Side-chain substitutions in a minibinder against a calponin-homology domain

The starting design is an 81-residue helical minibinder, modelled with its first and third helices lying against the calponin-homology (CH) domain of Ras guanine nucleotide exchange factor P from Dictyostelium discoideum. All structures and binding effects described here come from a structure prediction model, and none has been measured in the laboratory.

Target sequence: FIIDNQVLDWIFNQTKTKISKPICESLKNGVALCKIINLIKPNTIKKINLNSSIFSYRENLTNFTKGCESIGMTEDMSRFQELVFEDKESAVLQLLYSLMKFSE

Starting design: SPPTYFELQNRNMKNMKRLRRRLLAAANGESVAAADAIGDDDEEGTGEKLTPTGDAIDDALMAVWDKELKVIKAAVDAAEQ

Predicted complex (target, then binder):
Amino acid sequence: FIIDNQVLDWIFNQTKTKISKPICESLKNGVALCKIINLIKPNTIKKINLNSSIFSYRENLTNFTKGCESIGMTEDMSRFQELVFEDKESAVLQLLYSLMKFSE
Amino acid sequence: SPPTYFELQNRNMKNMKRLRRRLLAAANGESVAAADAIGDDDEEGTGEKLTPTGDAIDDALMAVWDKELKVIKAAVDAAEQ
């Protein structure tokens, strides 16, 4: 709960994107998450697809997890996309908390 | 060493993008061979259209995408036993 607020505030502070409930629904387009990776390490994700198609969402989320690996994150983010689409809010926020701590 | 789950997911994404490009070209009466020549890193906006046919193609592609990820997950989980 406290971790949840810290993660959501961090995302807003970094990207100016307010993440509303349901949290997985707000995150599923992947745009804010890709922006965060590029703020941590510029030019890591070359394309962020702003199209509102479900295909574009999947592309962004795959690129996000690829970005997490490329910046050297040790937490396994490879199943992040699955957790988002399965609406596993606590697991998603826990992984994003790990990303936030990595970035500090 | 064997490919990681991440590497298999990235390959799946590239395969899905290529298939999507071919299906959209066919649906629009465009050259499938020209669509095949477009690289994975090319701009996706060229030739892409948001139409009812395009939405149906994306829905069908999501079913294939999810099926492939489940197969990949099961294979990785079995290998990690």

Target Phe55 is surrounded by Met16, Lys17 and Arg20 from binder helix 1 and by Asp58, Leu61, Met62 and Trp65 from helix 3. Earlier in helix 1, binder Met13 rests on target Glu59, Thr62 and Asn63, Phe6 lies farther along the same target helix, and Tyr5 and Gln9 meet target Ser78. Binder Lys17, Asp66 and Lys73 form salt bridges with target Glu59, Arg58 and Glu82, respectively.

1. The first variant changes tyrosine 5 to asparagine in binder helix 1, where the tyrosine rests against target Ser78. It is strongly disfavored by the calculation, and the starting design is retained. The variant cannot be placed reliably on the target. A plausible reason is that a short amide cannot cover the surface that the aromatic ring does.

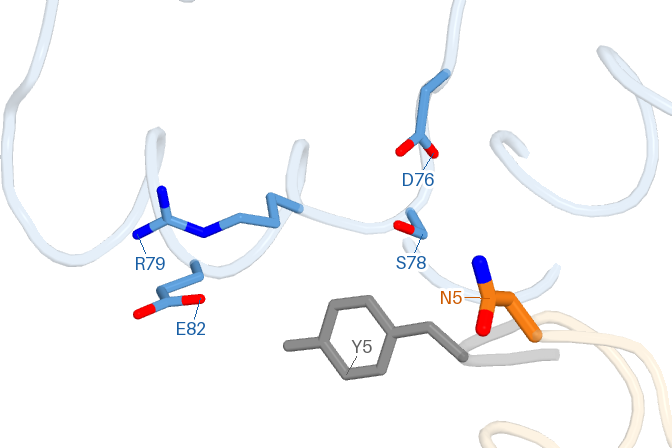
Tyrosine 5 to asparagine, with the old side chain gray, the new one orange, and target Asp76, Ser78, Arg79 and Glu82 blue. Dashes in these pictures mark polar contacts in a single prediction; the description keeps to bonds found in a majority of the models.

2. Glutamate 43 to leucine is combined with methionine 62 to leucine. Binder Glu43, in a loop, only grazes target Lys47, while Met62 in helix 3 contacts target Ile54, Phe55 and Arg58. The pair underperforms in silico and is dropped. No dependable binding geometry emerges, so the cost could lie in the lost loop charge, the branched side chain at position 62, or both.

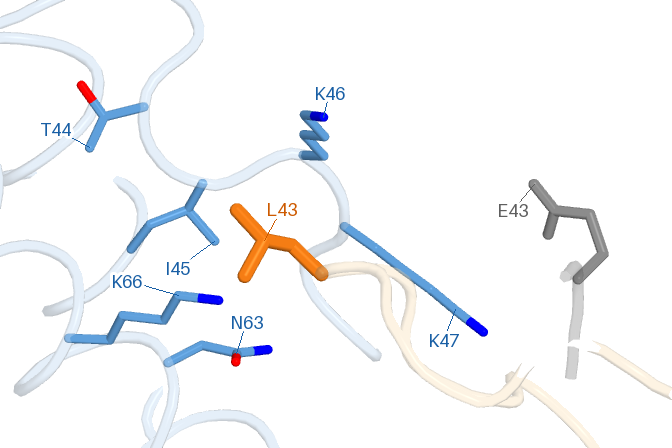
Glutamate 43 to leucine, overlaid on the earlier design's pose, with target Lys46, Lys47, Asn63 and Lys66.

3. This variant changes methionine 16 to isoleucine and tryptophan 65 to leucine. Both original residues touch target Phe55, from different helices, and the tryptophan also lies against target Arg58. The result is far inferior to the start by the score, and its position on the target is uncertain. Losing the broad indole ring and adding a beta-branched residue may loosen the enclosure of Phe55, though the two effects cannot be separated.

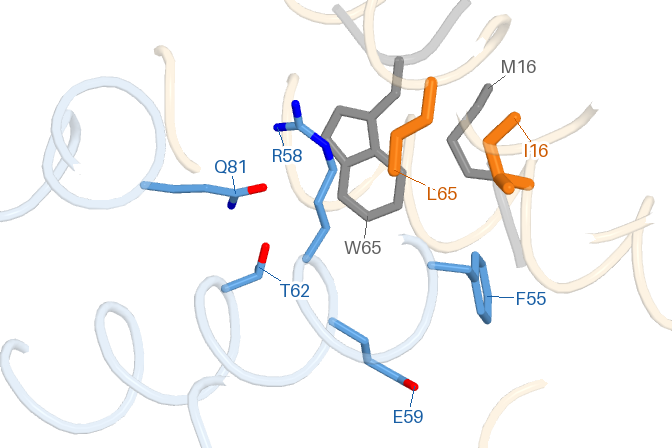
Tryptophan 65 to leucine and methionine 16 to isoleucine, with target Phe55, Arg58, Glu59, Thr62 and Gln81.

4. Tyrosine 5 to arginine and arginine 20 to proline alter helix 1 where it meets target Ser78 and Phe55, respectively. The variant is expected to be a much weaker binder than the start. The model finds no convincing arrangement for the complex. Proline lacks the backbone amide hydrogen that a helix uses, but removing the tyrosine ring could be enough by itself.

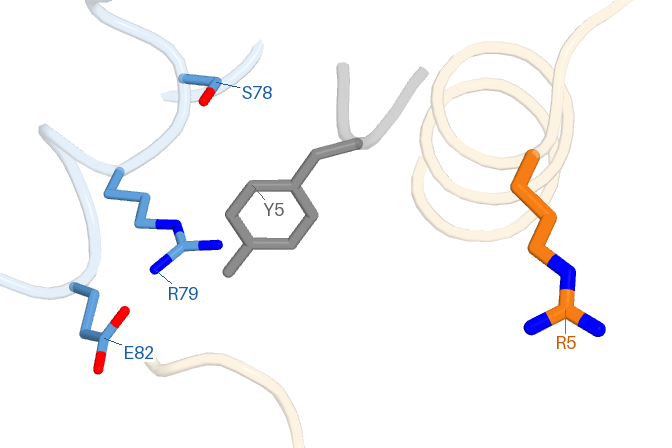
Tyrosine 5 to arginine, superimposed on the earlier design's pose, with target Ser78, Arg79 and Glu82.

5. In helix 3, aspartate 55 to tyrosine accompanies leucine 61 to valine. The aspartate has no consistent partner, and the leucine touches target Phe55. This combination outperforms the start in silico and becomes the best design so far. Binder Tyr55 reaches target Ser53, Val61 stays on target Phe55, and binder Asp58 gains a hydrogen bond to Ser53, although binder Met16 and Met62 lose touch with Phe55. Extending the interface over Ser53 may explain the gain, but neither substitution is tested alone.

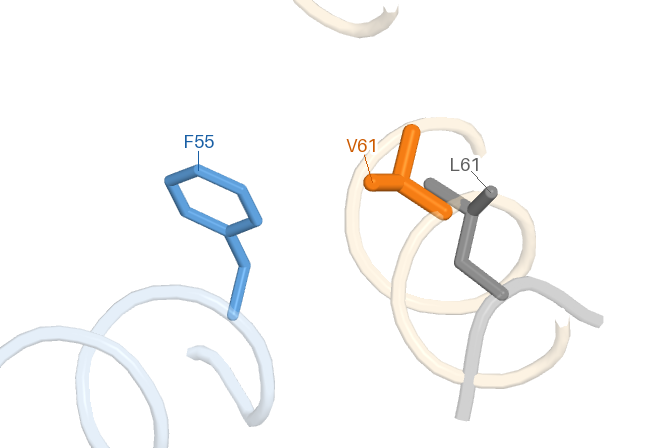
Leucine 61 to valine, with target Phe55.

6. Phenylalanine 6 to arginine is paired with methionine 62 to leucine. In the best design so far, binder Phe6 contacts target Thr65, Glu69, Met77 and Ser78, and Met62 contacts target Ile54. The change is computed to be highly unfavorable and is discarded. With no trustworthy model of the complex, the cause stays open, although arginine may be a poor stand-in for a well-packed ring.

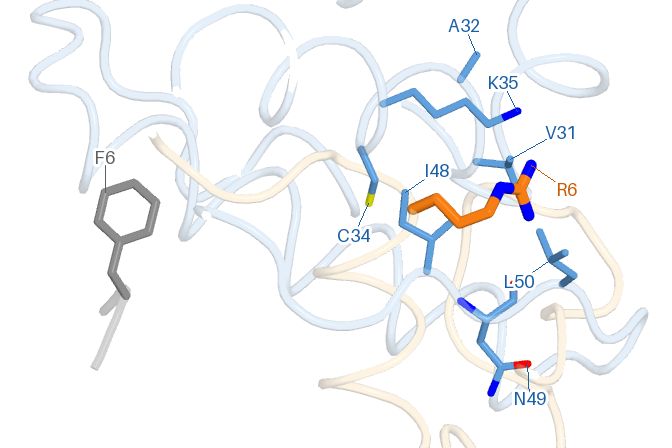
Phenylalanine 6 to arginine, overlaid on the earlier design's pose, with target residues including Val31, Lys35, Ile48 and Leu50.

7. Leucine 69 to methionine replaces a helix 3 residue that only brushes target Arg58. The calculation strongly favors it, and it is carried forward. Met69 itself makes no persistent target contact. Elsewhere, binder Tyr5 and Gln9 gain hydrogen bonds to target Glu82 and Gln81, and binder Met13 trades target Asn63 for Phe55, while binder Phe6 leaves target Thr65 and Lys17 leaves target Phe55. The flexible methionine may let the helices settle differently, but its own contacts do not explain the gain.

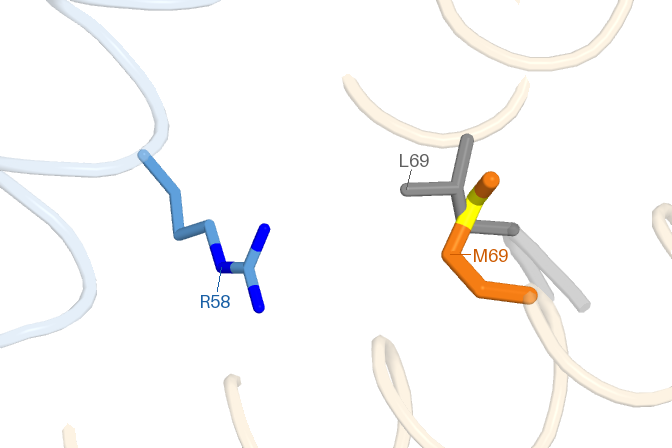
Leucine 69 to methionine, with target Arg58.

8. Aspartate 58 to alanine shortens a helix 3 side chain that hydrogen-bonds to target Ser53 and touches target Phe55. By the score, the variant is about level with the best design so far, so the aspartate stays. Alanine makes only glancing contact with both partners, and the backbone hydrogen bond between binder Glu48 and target Asn51 disappears. A regained salt bridge from binder Asp66 to target Arg58 may compensate, or the lost bonds may be worth little.

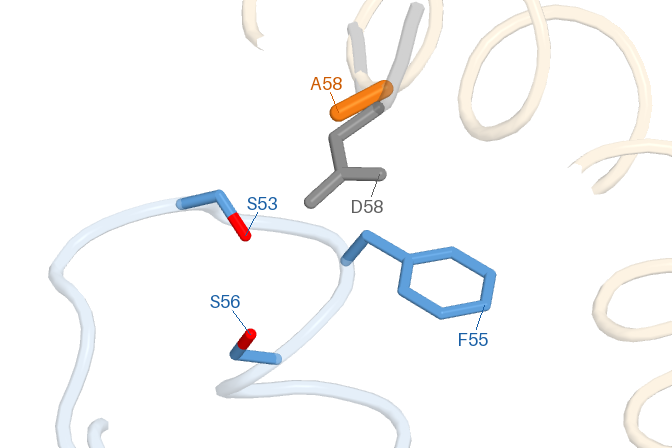
Aspartate 58 to alanine, with target Ser53, Phe55 and Ser56.

9. Tyrosine 5 to glutamate changes a residue that now lies against target Ser78 and Arg79 and hydrogen-bonds to target Glu82. It underperforms by a wide margin in silico and is not kept. The binding mode becomes uncertain. Repulsion from Glu82 may contribute, but loss of the tyrosine ring is the feature shared with the asparagine and arginine variants.

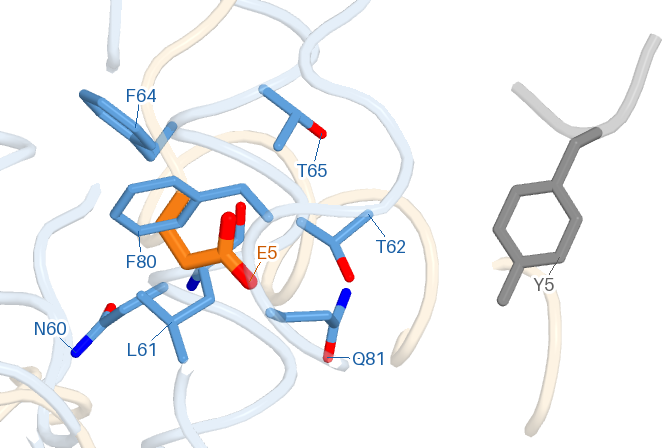
Tyrosine 5 to glutamate, placed on the earlier design's pose, with target residues including Thr62, Thr65, Phe80 and Gln81.

10. Methionine 13 to tyrosine acts in the middle of helix 1, where the methionine spans target Phe55, Arg58, Glu59 and Thr62. A weaker binder is expected, so methionine remains. The tyrosine hydrogen-bonds to target Glu59 and Asn63 but gives up Phe55 and Arg58. Binder Lys17 also loses its salt bridge to Glu59, and Gln9 its bond to target Gln81. The rigid ring probably makes its new bonds at the expense of the surrounding fit.

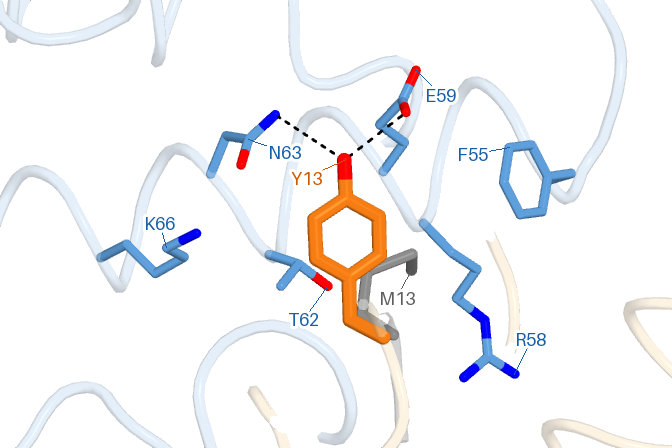
Methionine 13 to tyrosine, with target Phe55, Arg58, Glu59, Thr62 and Asn63.

11. Phenylalanine 6 to valine replaces the helix 1 ring that currently contacts target Lys66, Glu69 and Ser78. The calculation disfavors the variant, and it is set aside. Valine retains only Ser78, and neighboring binder Tyr5 loses its hydrogen bond to target Glu82. The smaller side chain appears too short to reach across this patch.

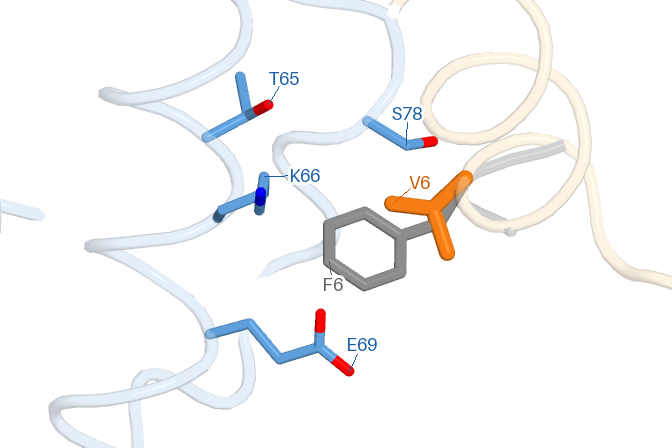
Phenylalanine 6 to valine, with target Thr65, Lys66, Glu69 and Ser78.

12. Methionine 13 to asparagine puts an amide in the site formed by target Phe55, Arg58, Glu59 and Thr62. By the score it is far inferior to the best design so far. Asparagine touches only Thr62, and binder Gln9 again loses its bond to target Gln81. A short polar group probably leaves the site underfilled. The salt bridge from binder Asp66 to target Arg58 returns here, as in the previous two variants, without rescuing any of them.

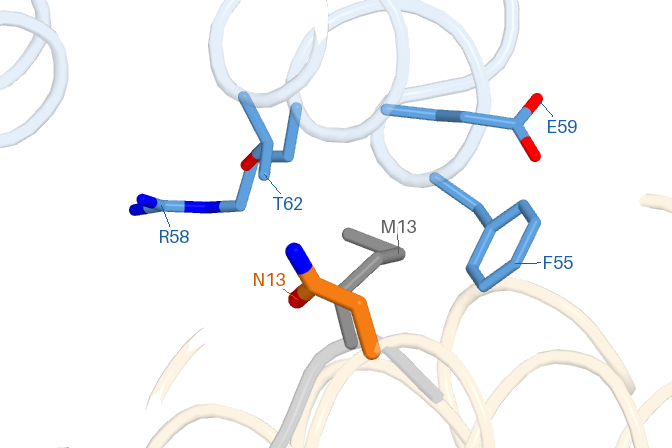
Methionine 13 to asparagine, with target Phe55, Arg58, Glu59 and Thr62.

13. Leucine 50 to tyrosine alters a binder loop residue that rests on target Asn51. The substitution is computed to be roughly neutral and is not adopted. Tyrosine keeps the same partner, while binder Glu48 loses its backbone hydrogen bond with Asn51, and binder Lys17 and Asp66 regain target Phe55 and Arg58. The larger ring seems to be accommodated without finding anything more to grip.

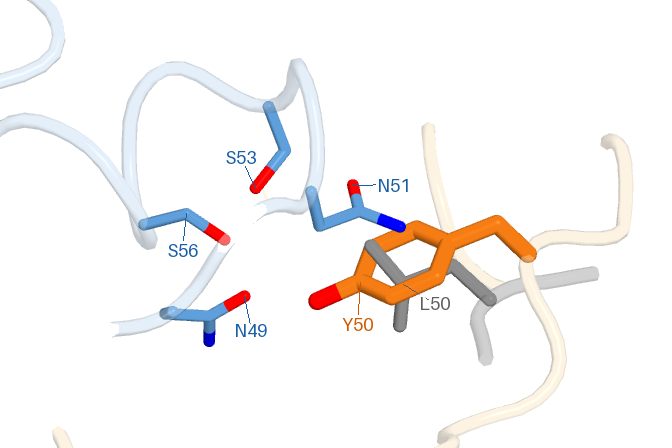
Leucine 50 to tyrosine, with target Asn49, Asn51, Ser53 and Ser56.

14. Aspartate 77 to glutamate lengthens an acidic side chain near the end of helix 3, in marginal contact with target Arg79. The calculation has no clear preference, and aspartate is retained. The glutamate finds no stable partner, and binder Tyr5 loses its hydrogen bond to target Glu82. That suggests this bond is not the main contribution of Tyr5.

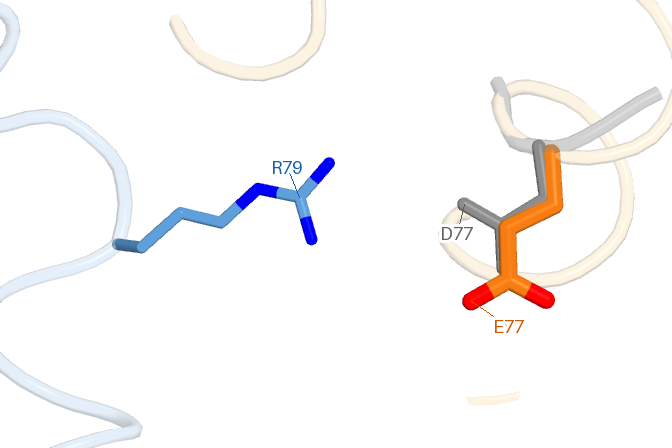
Aspartate 77 to glutamate, with target Arg79.

15. Arginine 20 to lysine exchanges one basic residue for another where helix 1 touches target Phe55. This variant is expected to be a stronger binder and becomes the best design so far. Lysine keeps the contact, and binder Met16 returns to Phe55. Binder Gln9 also settles against target Gln81, and Glu43 forms a salt bridge with target Lys47. The slimmer lysine may leave its neighbors more room around the target's ring.

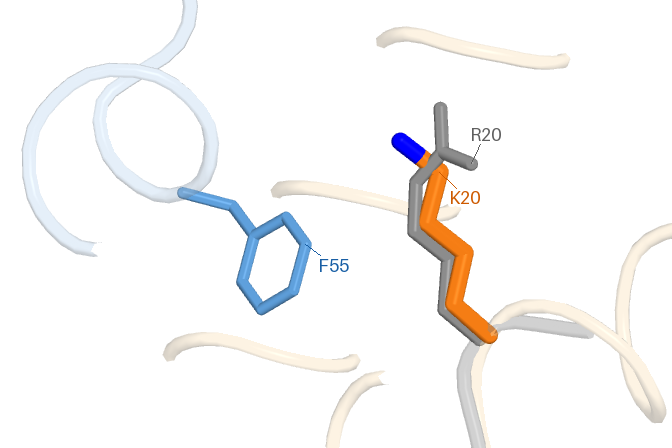
Arginine 20 to lysine, with target Phe55.

16. Threonine 46 to aspartate changes a binder loop residue that touches target Leu50 and shares a backbone-to-backbone hydrogen bond with it. The two designs perform about equally in silico, and threonine stays. Aspartate preserves both interactions, as is reasonable for a contact that relies largely on the main chain.

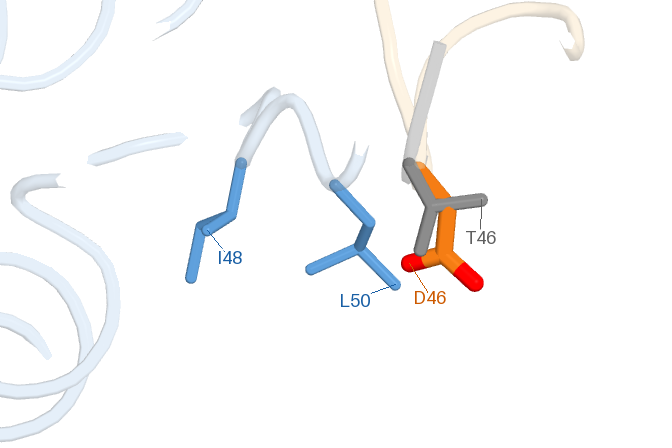
Threonine 46 to aspartate, with target Ile48 and Leu50.

17. Glutamate 43 to aspartate shortens the binder loop residue that pairs with target Lys47 and sits near the like charge of target Glu59. Predicted binding is essentially unchanged, so glutamate is kept. Both the salt bridge and the nearby like charge persist, suggesting that either acid can serve here.

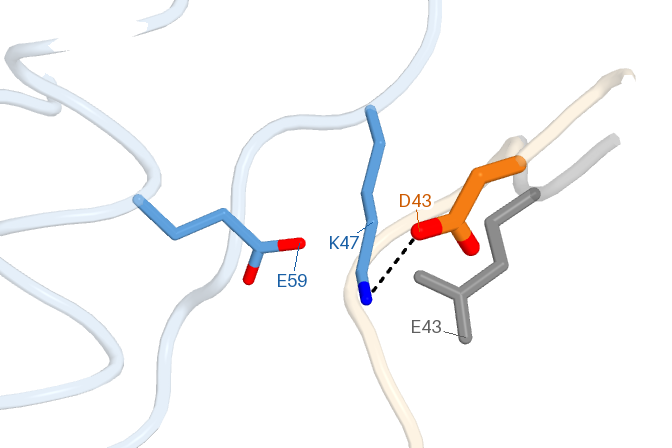
Glutamate 43 to aspartate, with target Lys47 and Glu59.

18. Methionine 13 to isoleucine offers a different hydrophobic side chain to the methionine's partners, target Phe55, Arg58, Glu59 and Thr62. It is heavily disfavored by the calculation and is dropped. Isoleucine keeps all of these except Arg58, but the hydrogen bonds from binder Gln9 to target Gln81 and from binder Thr46 to target Leu50 are lost. Its shorter, branched shape may shift how the whole binder sits, so hydrophobicity alone seems insufficient.

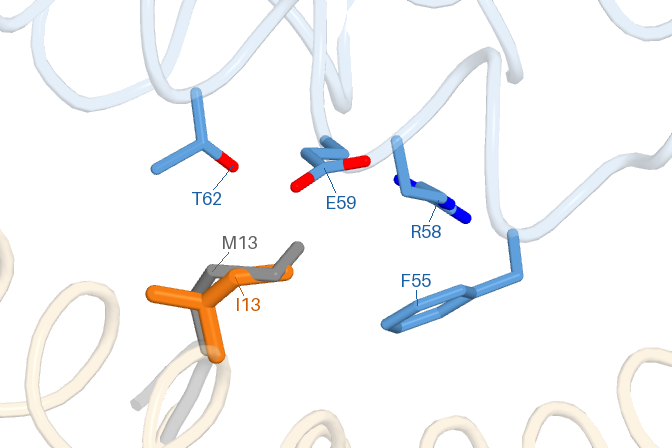
Methionine 13 to isoleucine, with target Phe55, Arg58, Glu59 and Thr62.

The best design overall is variant 15, which carries aspartate 55 to tyrosine, leucine 61 to valine, leucine 69 to methionine and arginine 20 to lysine. It is far superior to the start by the score, and its interface is predicted with confidence.

Final design: SPPTYFELQNRNMKNMKRLKRRLLAAANGESVAAADAIGDDDEEGTGEKLTPTGYAIDDAVMAVWDKEMKVIKAAVDAAEQ

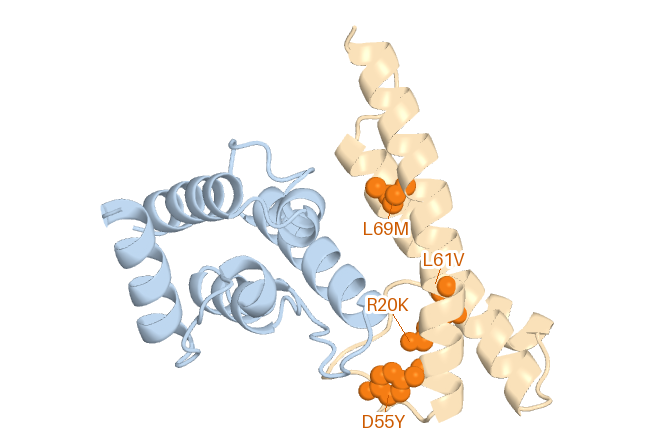
The final complex, with the target pale blue, the binder pale orange and the side chains that differ from the start as orange spheres.

Against this target, the predictions favor a binder anchored through helix 1. They prefer tyrosine at position 5 against target Ser78 and Arg79, and phenylalanine at position 6 across target Thr65, Lys66, Glu69 and Ser78. Position 13 is best served by a long, flexible, unbranched methionine reaching from target Phe55 to Thr62. Each replacement tried there also costs binder Gln9 its hydrogen bond to target Gln81.

Around target Phe55, the favored design supplies nonpolar surface from Met16, Val61, Met62 and the stem of Lys20, with Trp65 on nearby target Arg58 and Tyr55 over target Ser53. Among these binder residues, only the preference for lysine over arginine is isolated by a single substitution. Methionine is also strongly preferred to leucine at binder position 69, apparently through an indirect effect.

The predictions tolerate the single substitutions tried at binder positions 43, 46, 50, 58 and 77. They argue against removing the rings at positions 5 and 6, against bulky, short polar or branched residues at position 13, and, less conclusively, against leucine at 62 or 65, isoleucine at 16 or proline within helix 1. In these models, an added hydrogen bond or salt bridge does not make up for a poorer fit along that helix.